The target was precorrin-2 dehydrogenase from Terriglobia.

Target sequence: MGLKHYPVFLDLKDRPVLVVGAGKVALRKTRGLLESGARVTVVAPEWEAEFEELPLRLIRRRFRASDLTNIFLVFAATDDRLTNHRIGIAAKGKGLFANIADSAEECGFVVPARVNRGEVQIAISTGGDNPRLSAELRRKLDEIL

Starting minibinder sequence: MSRLERLIAENADSDATFNYYKSEYLKARRRLRENGSFFPGSPGVTEEEVDEFFLEIMLEHLQ

Here is the predicted structure of the unmutated complex.
């Protein structure tokens, strides 16, 4: 029996990342991407006010398939199940890794729990099946770091 | 013949991306016919809305 995921740390500096949607979930993901140096574009008809203070490109409209052109990663984080599903289909056909906020099954990659201390980054995954173990591991690591 | 049906016929045996979109399209139309929804648990959509989506992503791919 193999592990569910192959863990990697991606170098996102200046890489084009698309976030579709601009609610609270999208905002949290966007902040994390910017901390990693990604070149973020956000597409949404409306957005949380905090997006206006962030160093990113905002496009006021609904998602179009052409938005996936020259994109390294896409995050489908709208409040519309149908839109998120459609982004997943379009991305998968192009071999583009997509995170679909409302469906783990449709994701081509996941964003694990993280502990960051200075230059040390630790990513924790229990495959989504053991949140108690994940929380305990984070607590123990916080004690050591 | 609809624009989408013509596109599919003209691009039979194209590439892996197109064949994937065709497969997903056929699954979506079957679900719509049988269950009235694009995918399990989805909001209701029309045949035209499904066709418009797949036409858009297929045309974008073929340029």
């Amino acid at each position: 029996m193999g592990l569910k995921h192959y863990p990697v740390f991606l170098d996102l500096k200046d890489r084009p990342v698309l976030v579709v949607g601009a609610g609270k979930v999208a905002l949290r993901k966007t902040r994390g991407l910017l901390e990693s140096g990604a070149r973020v574009t956000v597409v949404a008809p409306e957005w949380e006010a905090e997006f206006e203070e962030l160093p990113l490109r905002l496009i006021r409209r609904r998602f179009r398939a052409s938005d996936l052109t020259n994109i390294f990663l896409v995050f489908a984080a709208t409040d519309d199940r149908l839109t998120n599903h459609r982004i997943g289909i379009a991305a998968k056909g192009k071999g583009l890794f997509a995170n679909i906020a409302d469906s783990a099954e449709e994701c081509g990659f996941v964003v694990p729990a993280r502990v960051n201390r200075g230059e040390v980054q630790i990513a924790i995954s229990t495959g989504g099946d053991n949140p108690r173990l994940s929380a305990e591991l984070r607590r123990k690591l916080d004690e050591i770091l | 013949m609809s624009r989408l049906e013509r596109l599919i016929a003209e691009n039979a045996d194209s590439d892996a991306t197109f064949n994937y979109y065709k497969s997903e399209y056929l699954k979506a139309r079957r679900r719509l016919r049988e269950n009235g929804s694009f995918f399990p648990g989805s909001p209701g959509v029309t045949e035209e809305e499904v066709d418009e989506f797949f036409l858009e992503i297929m045309l974008e791919h073929l340029q």

All structures and binding outcomes here were predicted by a model, not measured.

## Round 1: E60D

Swapping in E60D was predicted to make the design a stronger binder. In the binder's third helix, E60 had rested against target A65 and S66, with a hydrogen bond to T69 and a salt bridge to K94. Aspartate, one carbon shorter, kept the packing and the salt bridge but hydrogen-bonded to the backbone of target S66 instead. The shorter reach may have suited this polar patch, even though binder F38 lost touch with target I89. This design became the template for further substitutions.

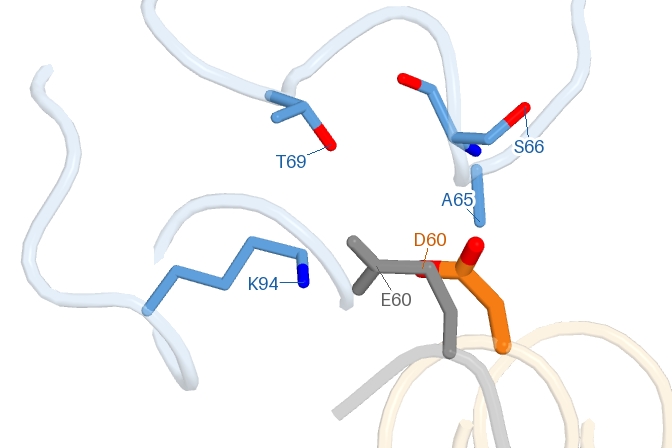
E60D beside target A65, S66, T69 and K94, with the old side chain in gray, the new one in orange and target residues in blue. The close-ups each come from a single predicted structure, whose polar contacts are dashed; only those that persist from model to model count as bonds in the text.

## Round 2: E49D

With E49D, predicted binding stayed about where it was. This was the same shortening in the same helix, but neither side chain made lasting contact with the target, so there was probably little to gain or lose. The template kept E49.

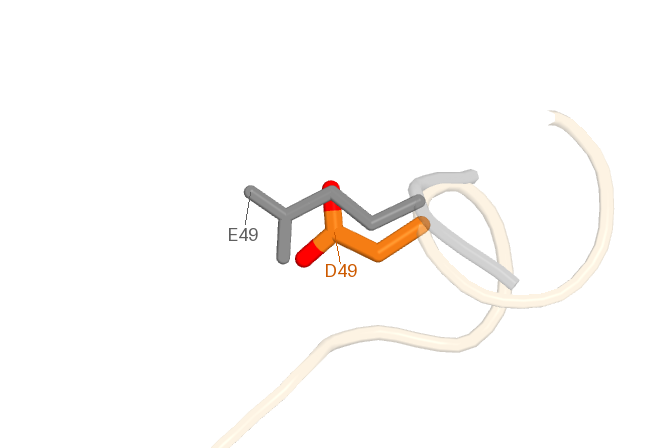
E49D, with no target residue near enough to be drawn.

## Round 3: T17Y

Carrying T17Y, the binder was predicted to bind far more weakly than the template. T17, in the second helix, had sat against target G93 and hydrogen-bonded to its backbone. Tyrosine spread across target G93, K94 and G95 but lacked that bond, and binder D60 no longer rested on target S66. Wider coverage apparently could not replace a small, well-placed polar group, and T17 stayed.

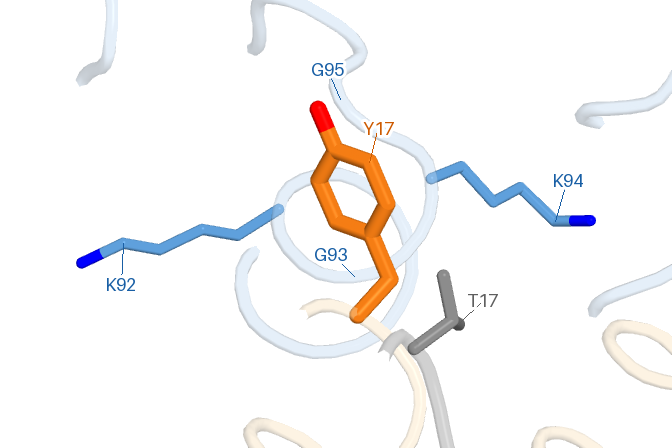
T17Y alongside target K92, G93, K94 and G95.

## Round 4: F38Y

The modeled complex suggested that F38Y left binding essentially unchanged from the template. In the loop between the binder's second and third helices, either ring lay against target L82 and H85. Tyrosine added a hydrogen bond to H85, but such a bond may only repay the cost of taking its partners away from water. The substitution was not kept.

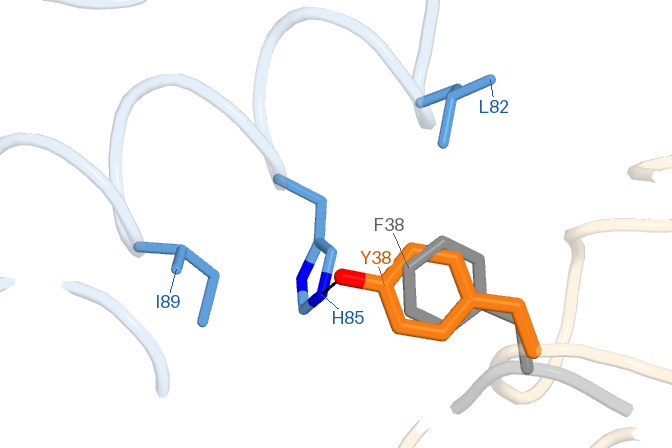
F38Y with target L82, H85 and I89.

## Round 5: T17I

Within the binder, T17I sharply decreased predicted affinity. Isoleucine branches like threonine but has no hydroxyl. It still touched target G93, yet the backbone hydrogen bond disappeared, as did the packing of binder D60 against target S66. A similar shape seemed insufficient without the polar group, and the template retained threonine.

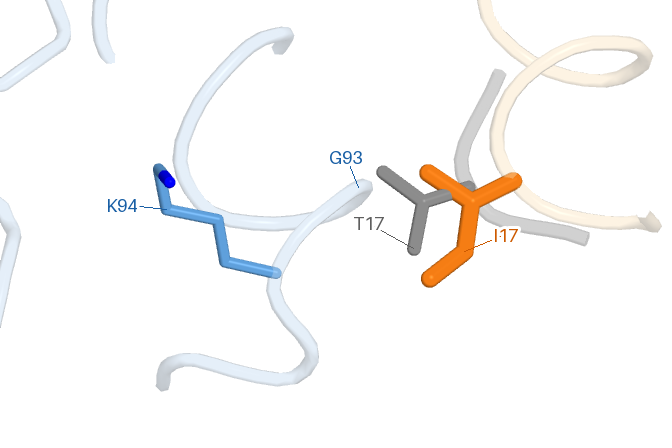
T17I next to target G93 and K94.

## Round 6: Y21H

Swapping in Y21H left a much weaker binder in the prediction. From the second helix, Y21 had covered target I89, A90 and G93 while hydrogen-bonding to the backbone of A90. Histidine's smaller ring may have been unable to do both jobs, though the variant could not be placed reliably enough to tell. It was set aside.

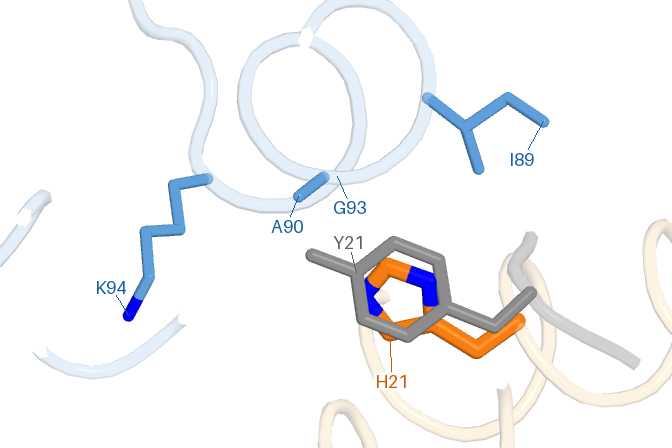
Y21H near target I89, A90, G93 and K94.

## Round 7: F53R

For F53R, computed binding went down steeply. In the template, this third-helix phenylalanine leaned on target H85 and R86. Arginine still touched R86, but it lost H85 and brought its own positive charge close to that of R86. Repulsion where a neutral ring had fitted was a likely cause, and F53 remained.

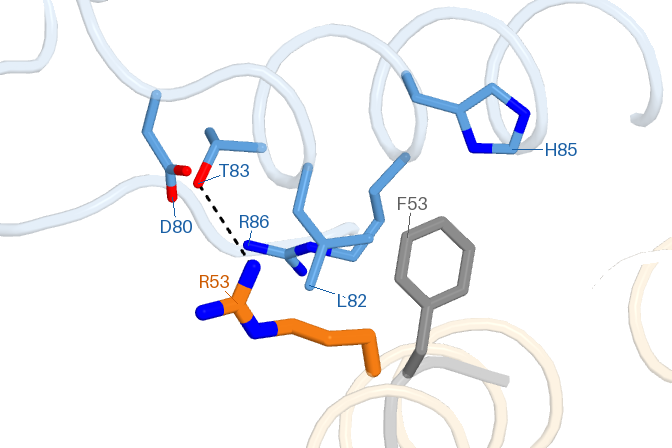
F53R with target D80, L82, T83, H85 and R86.

## Round 8: F54P

Carrying F54P, the binder was severely impaired in modeled binding relative to the template. F54 had only grazed target I89, and the variant's position on the target was uncertain. Proline lacks the backbone hydrogen that a helix relies on, so it may have disturbed the third helix, besides removing a ring that could have supported the fold. The substitution was dropped.

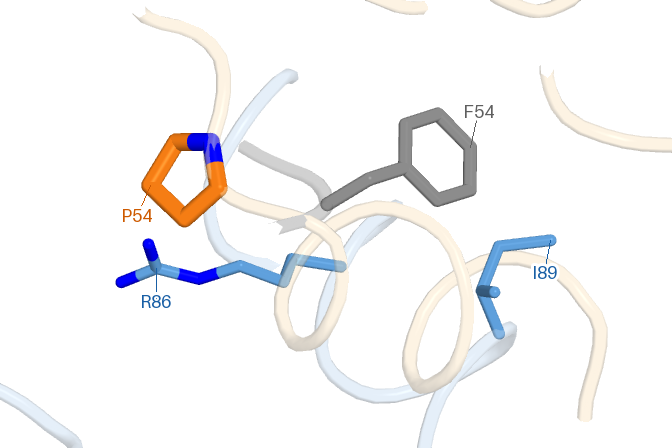
F54P overlaid on the earlier design's pose, with target R86 and I89.

## Round 9: Y21L

Modeling suggested that Y21L greatly loosened binding compared with the template. Leucine is hydrophobic, but it has neither the flat ring that lay over target I89, A90 and G93 nor a hydroxyl to reach the A90 backbone. No dependable arrangement emerged for the variant, so the idea that hydrophobicity alone fell short remained an inference. Y21 stayed.

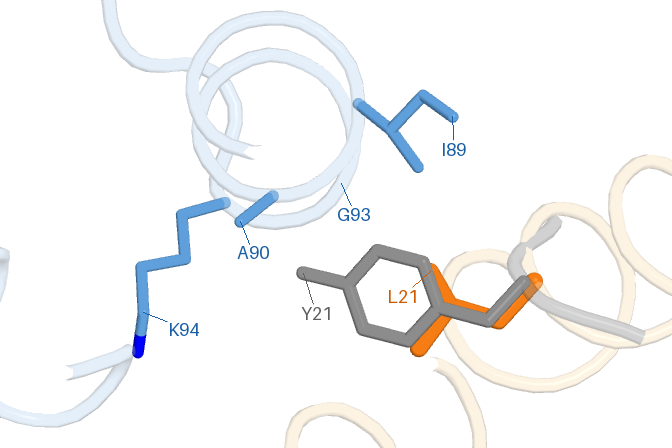
Y21L beside target I89, A90, G93 and K94.

## Round 10: P43Y

Within the binder's loop, P43Y decreased predicted affinity. Proline had nestled against target R81 and L82, whereas the larger tyrosine found no stable contact. Proline's compact ring and restricted backbone probably helped hold this stretch against the target, and the template kept it.

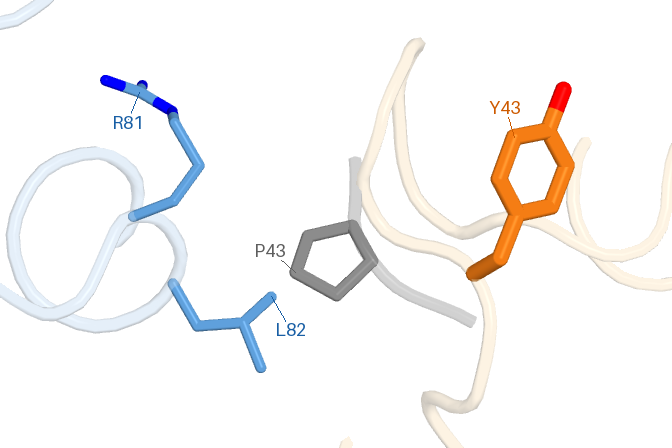
P43Y with target R81 and L82.

## Round 11: Y21D

Swapping in Y21D was predicted to weaken the binder drastically. A short, charged side chain replaced the ring that had covered target I89, A90 and G93. The model gave no trustworthy picture of the new contacts, but aspartate would be expected to pack poorly there and to be costly to shield from water. The template was unchanged.

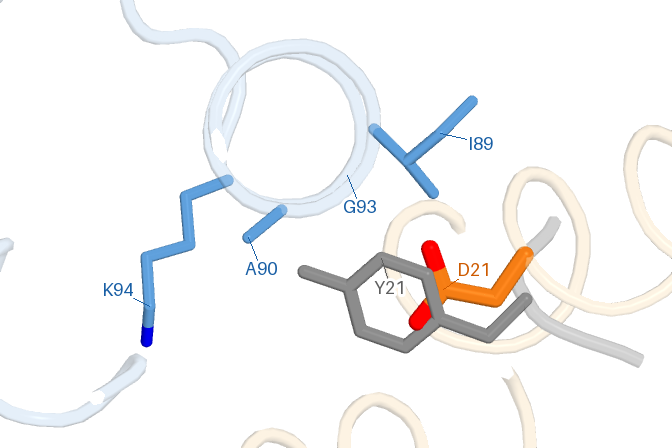
Y21D alongside target I89, A90, G93 and K94.

## Round 12: F54E

With F54E, predicted binding fell a long way, and the variant's placement was unclear. Losing a light touch on target I89 hardly explained so large an effect. Since glutamate is comfortable in helices, proline's backbone could not account for both results at this position either. The phenylalanine may have mattered mainly to the binder's own hydrophobic packing, and it was retained.

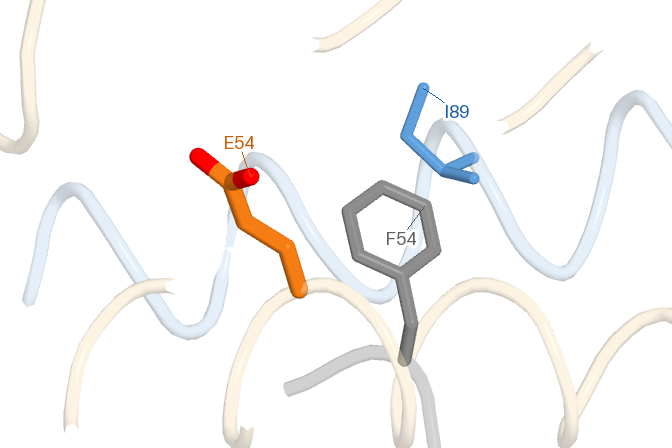
F54E overlaid on the earlier design's pose, with target I89.

## Round 13: F39W

Carrying F39W, the binder bound less well than the template in the model. Loop residue F39 had lain against target R81, L82 and H85. Tryptophan kept L82 and H85, reached I89 and hydrogen-bonded to H85, but let go of R81. Binder E49 also gained a backbone hydrogen bond with target R86. These additions did not pay off, perhaps because the smaller ring fitted better beside R81. F39 stayed.

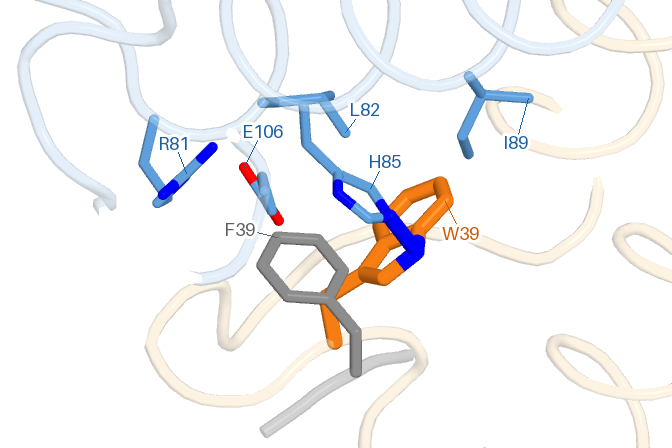
F39W with target R81, L82, H85, I89 and E106.

## Round 14: Y21E

The model suggested that Y21E made binding far looser than the template's. Glutamate reaches farther than aspartate, but its charged end cannot donate a hydrogen bond to the backbone of target A90 as tyrosine can, and it offers no ring to cover I89 and G93. That explanation was tentative because the variant's binding geometry was unresolved. The substitution was discarded.

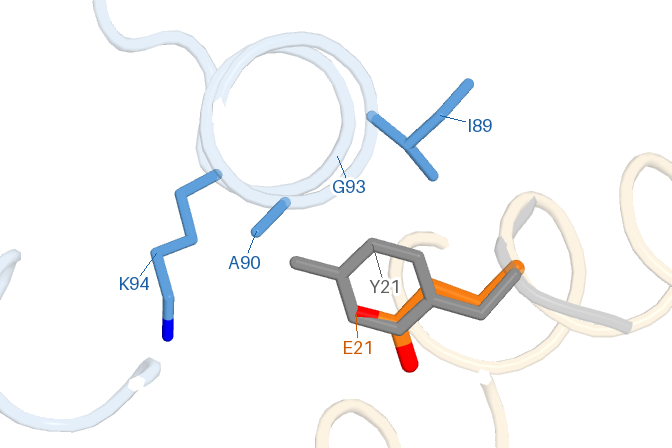
Y21E overlaid on the earlier design's pose, with target I89, A90, G93 and K94.

## Round 15: T17L

Within the second helix, T17L greatly decreased the binder's expected affinity. Its contacts could not be read with confidence, but leucine has no side-chain group to reproduce threonine's hydrogen bond to target G93. Like tyrosine and isoleucine, it is also bigger, so crowding could have contributed in each case. The template kept T17.

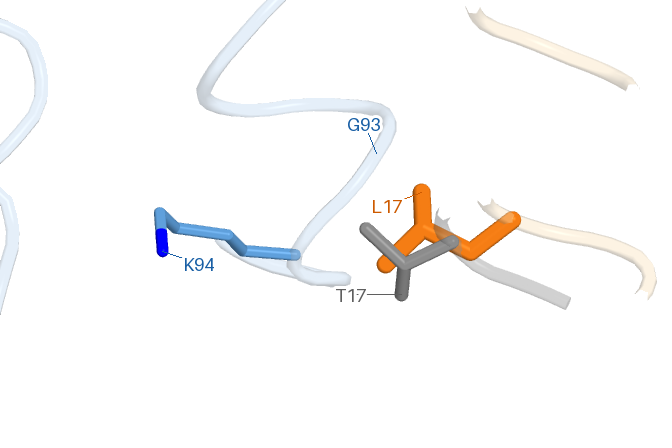
T17L near target G93 and K94.

## Round 16: F38W

Swapping in F38W produced a stronger predicted binder. The template's phenylalanine had touched target L82 and H85. Tryptophan gave up L82 and stretched across H85, R86 and I89, restoring the I89 contact lost in the first round. Its broad double ring probably covered this face of the target helix better, which tyrosine's extra hydroxyl had not done. F38W joined E60D in the new template.

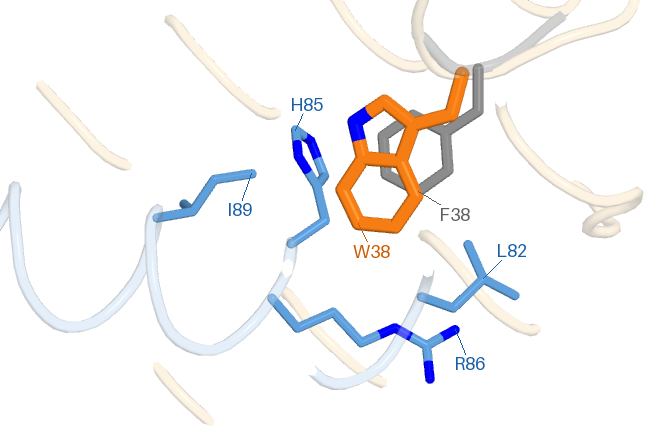
F38W beside target L82, H85, R86 and I89.

## Round 17: Y21S

For Y21S, modeled binding dropped far below that of the new template. Serine has a hydroxyl, yet it made no persistent contact, losing both the packing over target I89, A90 and G93 and the hydrogen bond to A90. The hydroxyl apparently needed tyrosine's ring to carry it within reach. Y21 was retained.

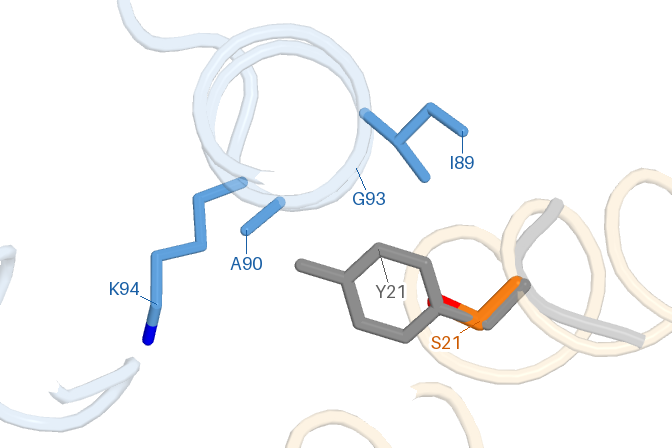
Y21S with target I89, A90, G93 and K94.

## Round 18: F39N

Carrying F39N, the binder was impaired in predicted binding relative to the template. The small, polar asparagine held on to target H85 but lost R81 and L82. Binder P43 lost those same partners, and binder F53 came away from target I89. Binder W38 and S42 settled against target L82 without making up the difference. The spread of changes suggested that F39 helped seat the whole loop, and it stayed.

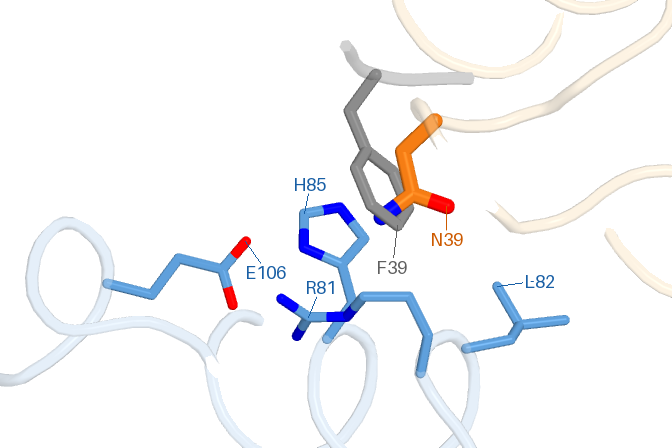
F39N alongside target R81, L82, H85 and E106.

## Round 19: S42E

Within the loop, S42E lowered the binder's computed affinity. Serine had just brushed target L82, while glutamate had no consistent partner, and binder W38 picked up contact with L82. These small shifts did not clearly explain the loss, though a charge may have been unwelcome near that hydrophobic residue. The substitution was not adopted.

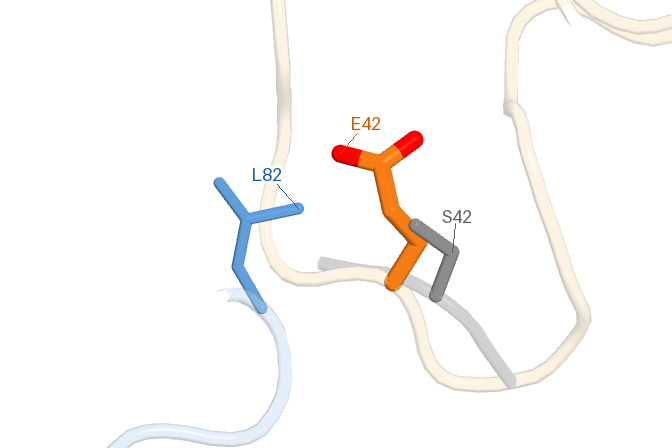
S42E next to target L82.

## The resulting design

The best design overall carried E60D and F38W, and it was predicted to bind far better than the starting minibinder, with a confidently modeled interface.

Final sequence: MSRLERLIAENADSDATFNYYKSEYLKARRRLRENGSWFPGSPGVTEEEVDEFFLEIMLDHLQ

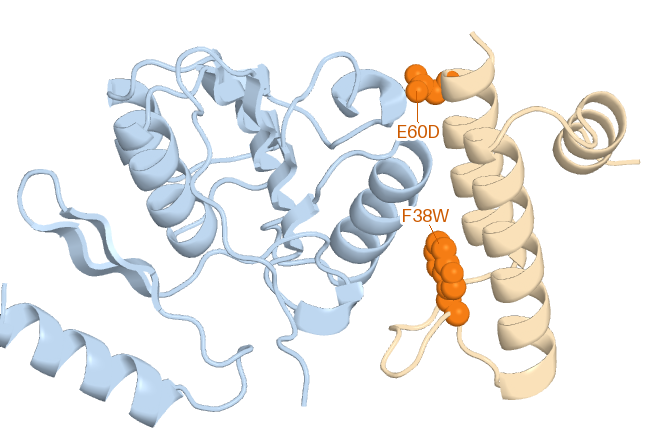
The whole final complex, with the target in pale blue, the binder in pale orange and the E60D and F38W side chains as orange spheres.

## What this target wants from a binder

The predictions favored a binder that laid aromatic side chains along the target helix running from R81 to K94. Near one end, binder T17 and Y21 hydrogen-bonded to the target backbone at G93 and A90, respectively, while binder Y20 and E24 added packing around target I89. Position 17 did best with threonine's small size and hydroxyl, and position 21 with tyrosine's ring and hydroxyl together. Every replacement tried at either position cut predicted binding sharply.

Along target R81 to I89, the model preferred tryptophan at binder position 38, phenylalanine at 39, serine at 42 and proline at 43, with binder V45 also touching target L82. Like Y20 and E24, V45 was never varied. Ring size had to suit the spot, since tryptophan helped at 38 and hurt at 39.

In the binder's third helix, the predictions favored phenylalanine at both 53 and 54, the latter possibly for the sake of the fold. Farther along, the untested E56 hydrogen-bonded to the backbone of target A65, and a short acid at 60 suited the patch formed by target A65, S66 and K94.

Extra hydrogen bonds to target H85 came with no predicted gain. The changes to avoid, by these predictions, were bulkier residues at binder position 17, loss of the rings at 21, 39 or 54, glutamate at 42, tyrosine at 43, and a positive charge at 53 facing target R86.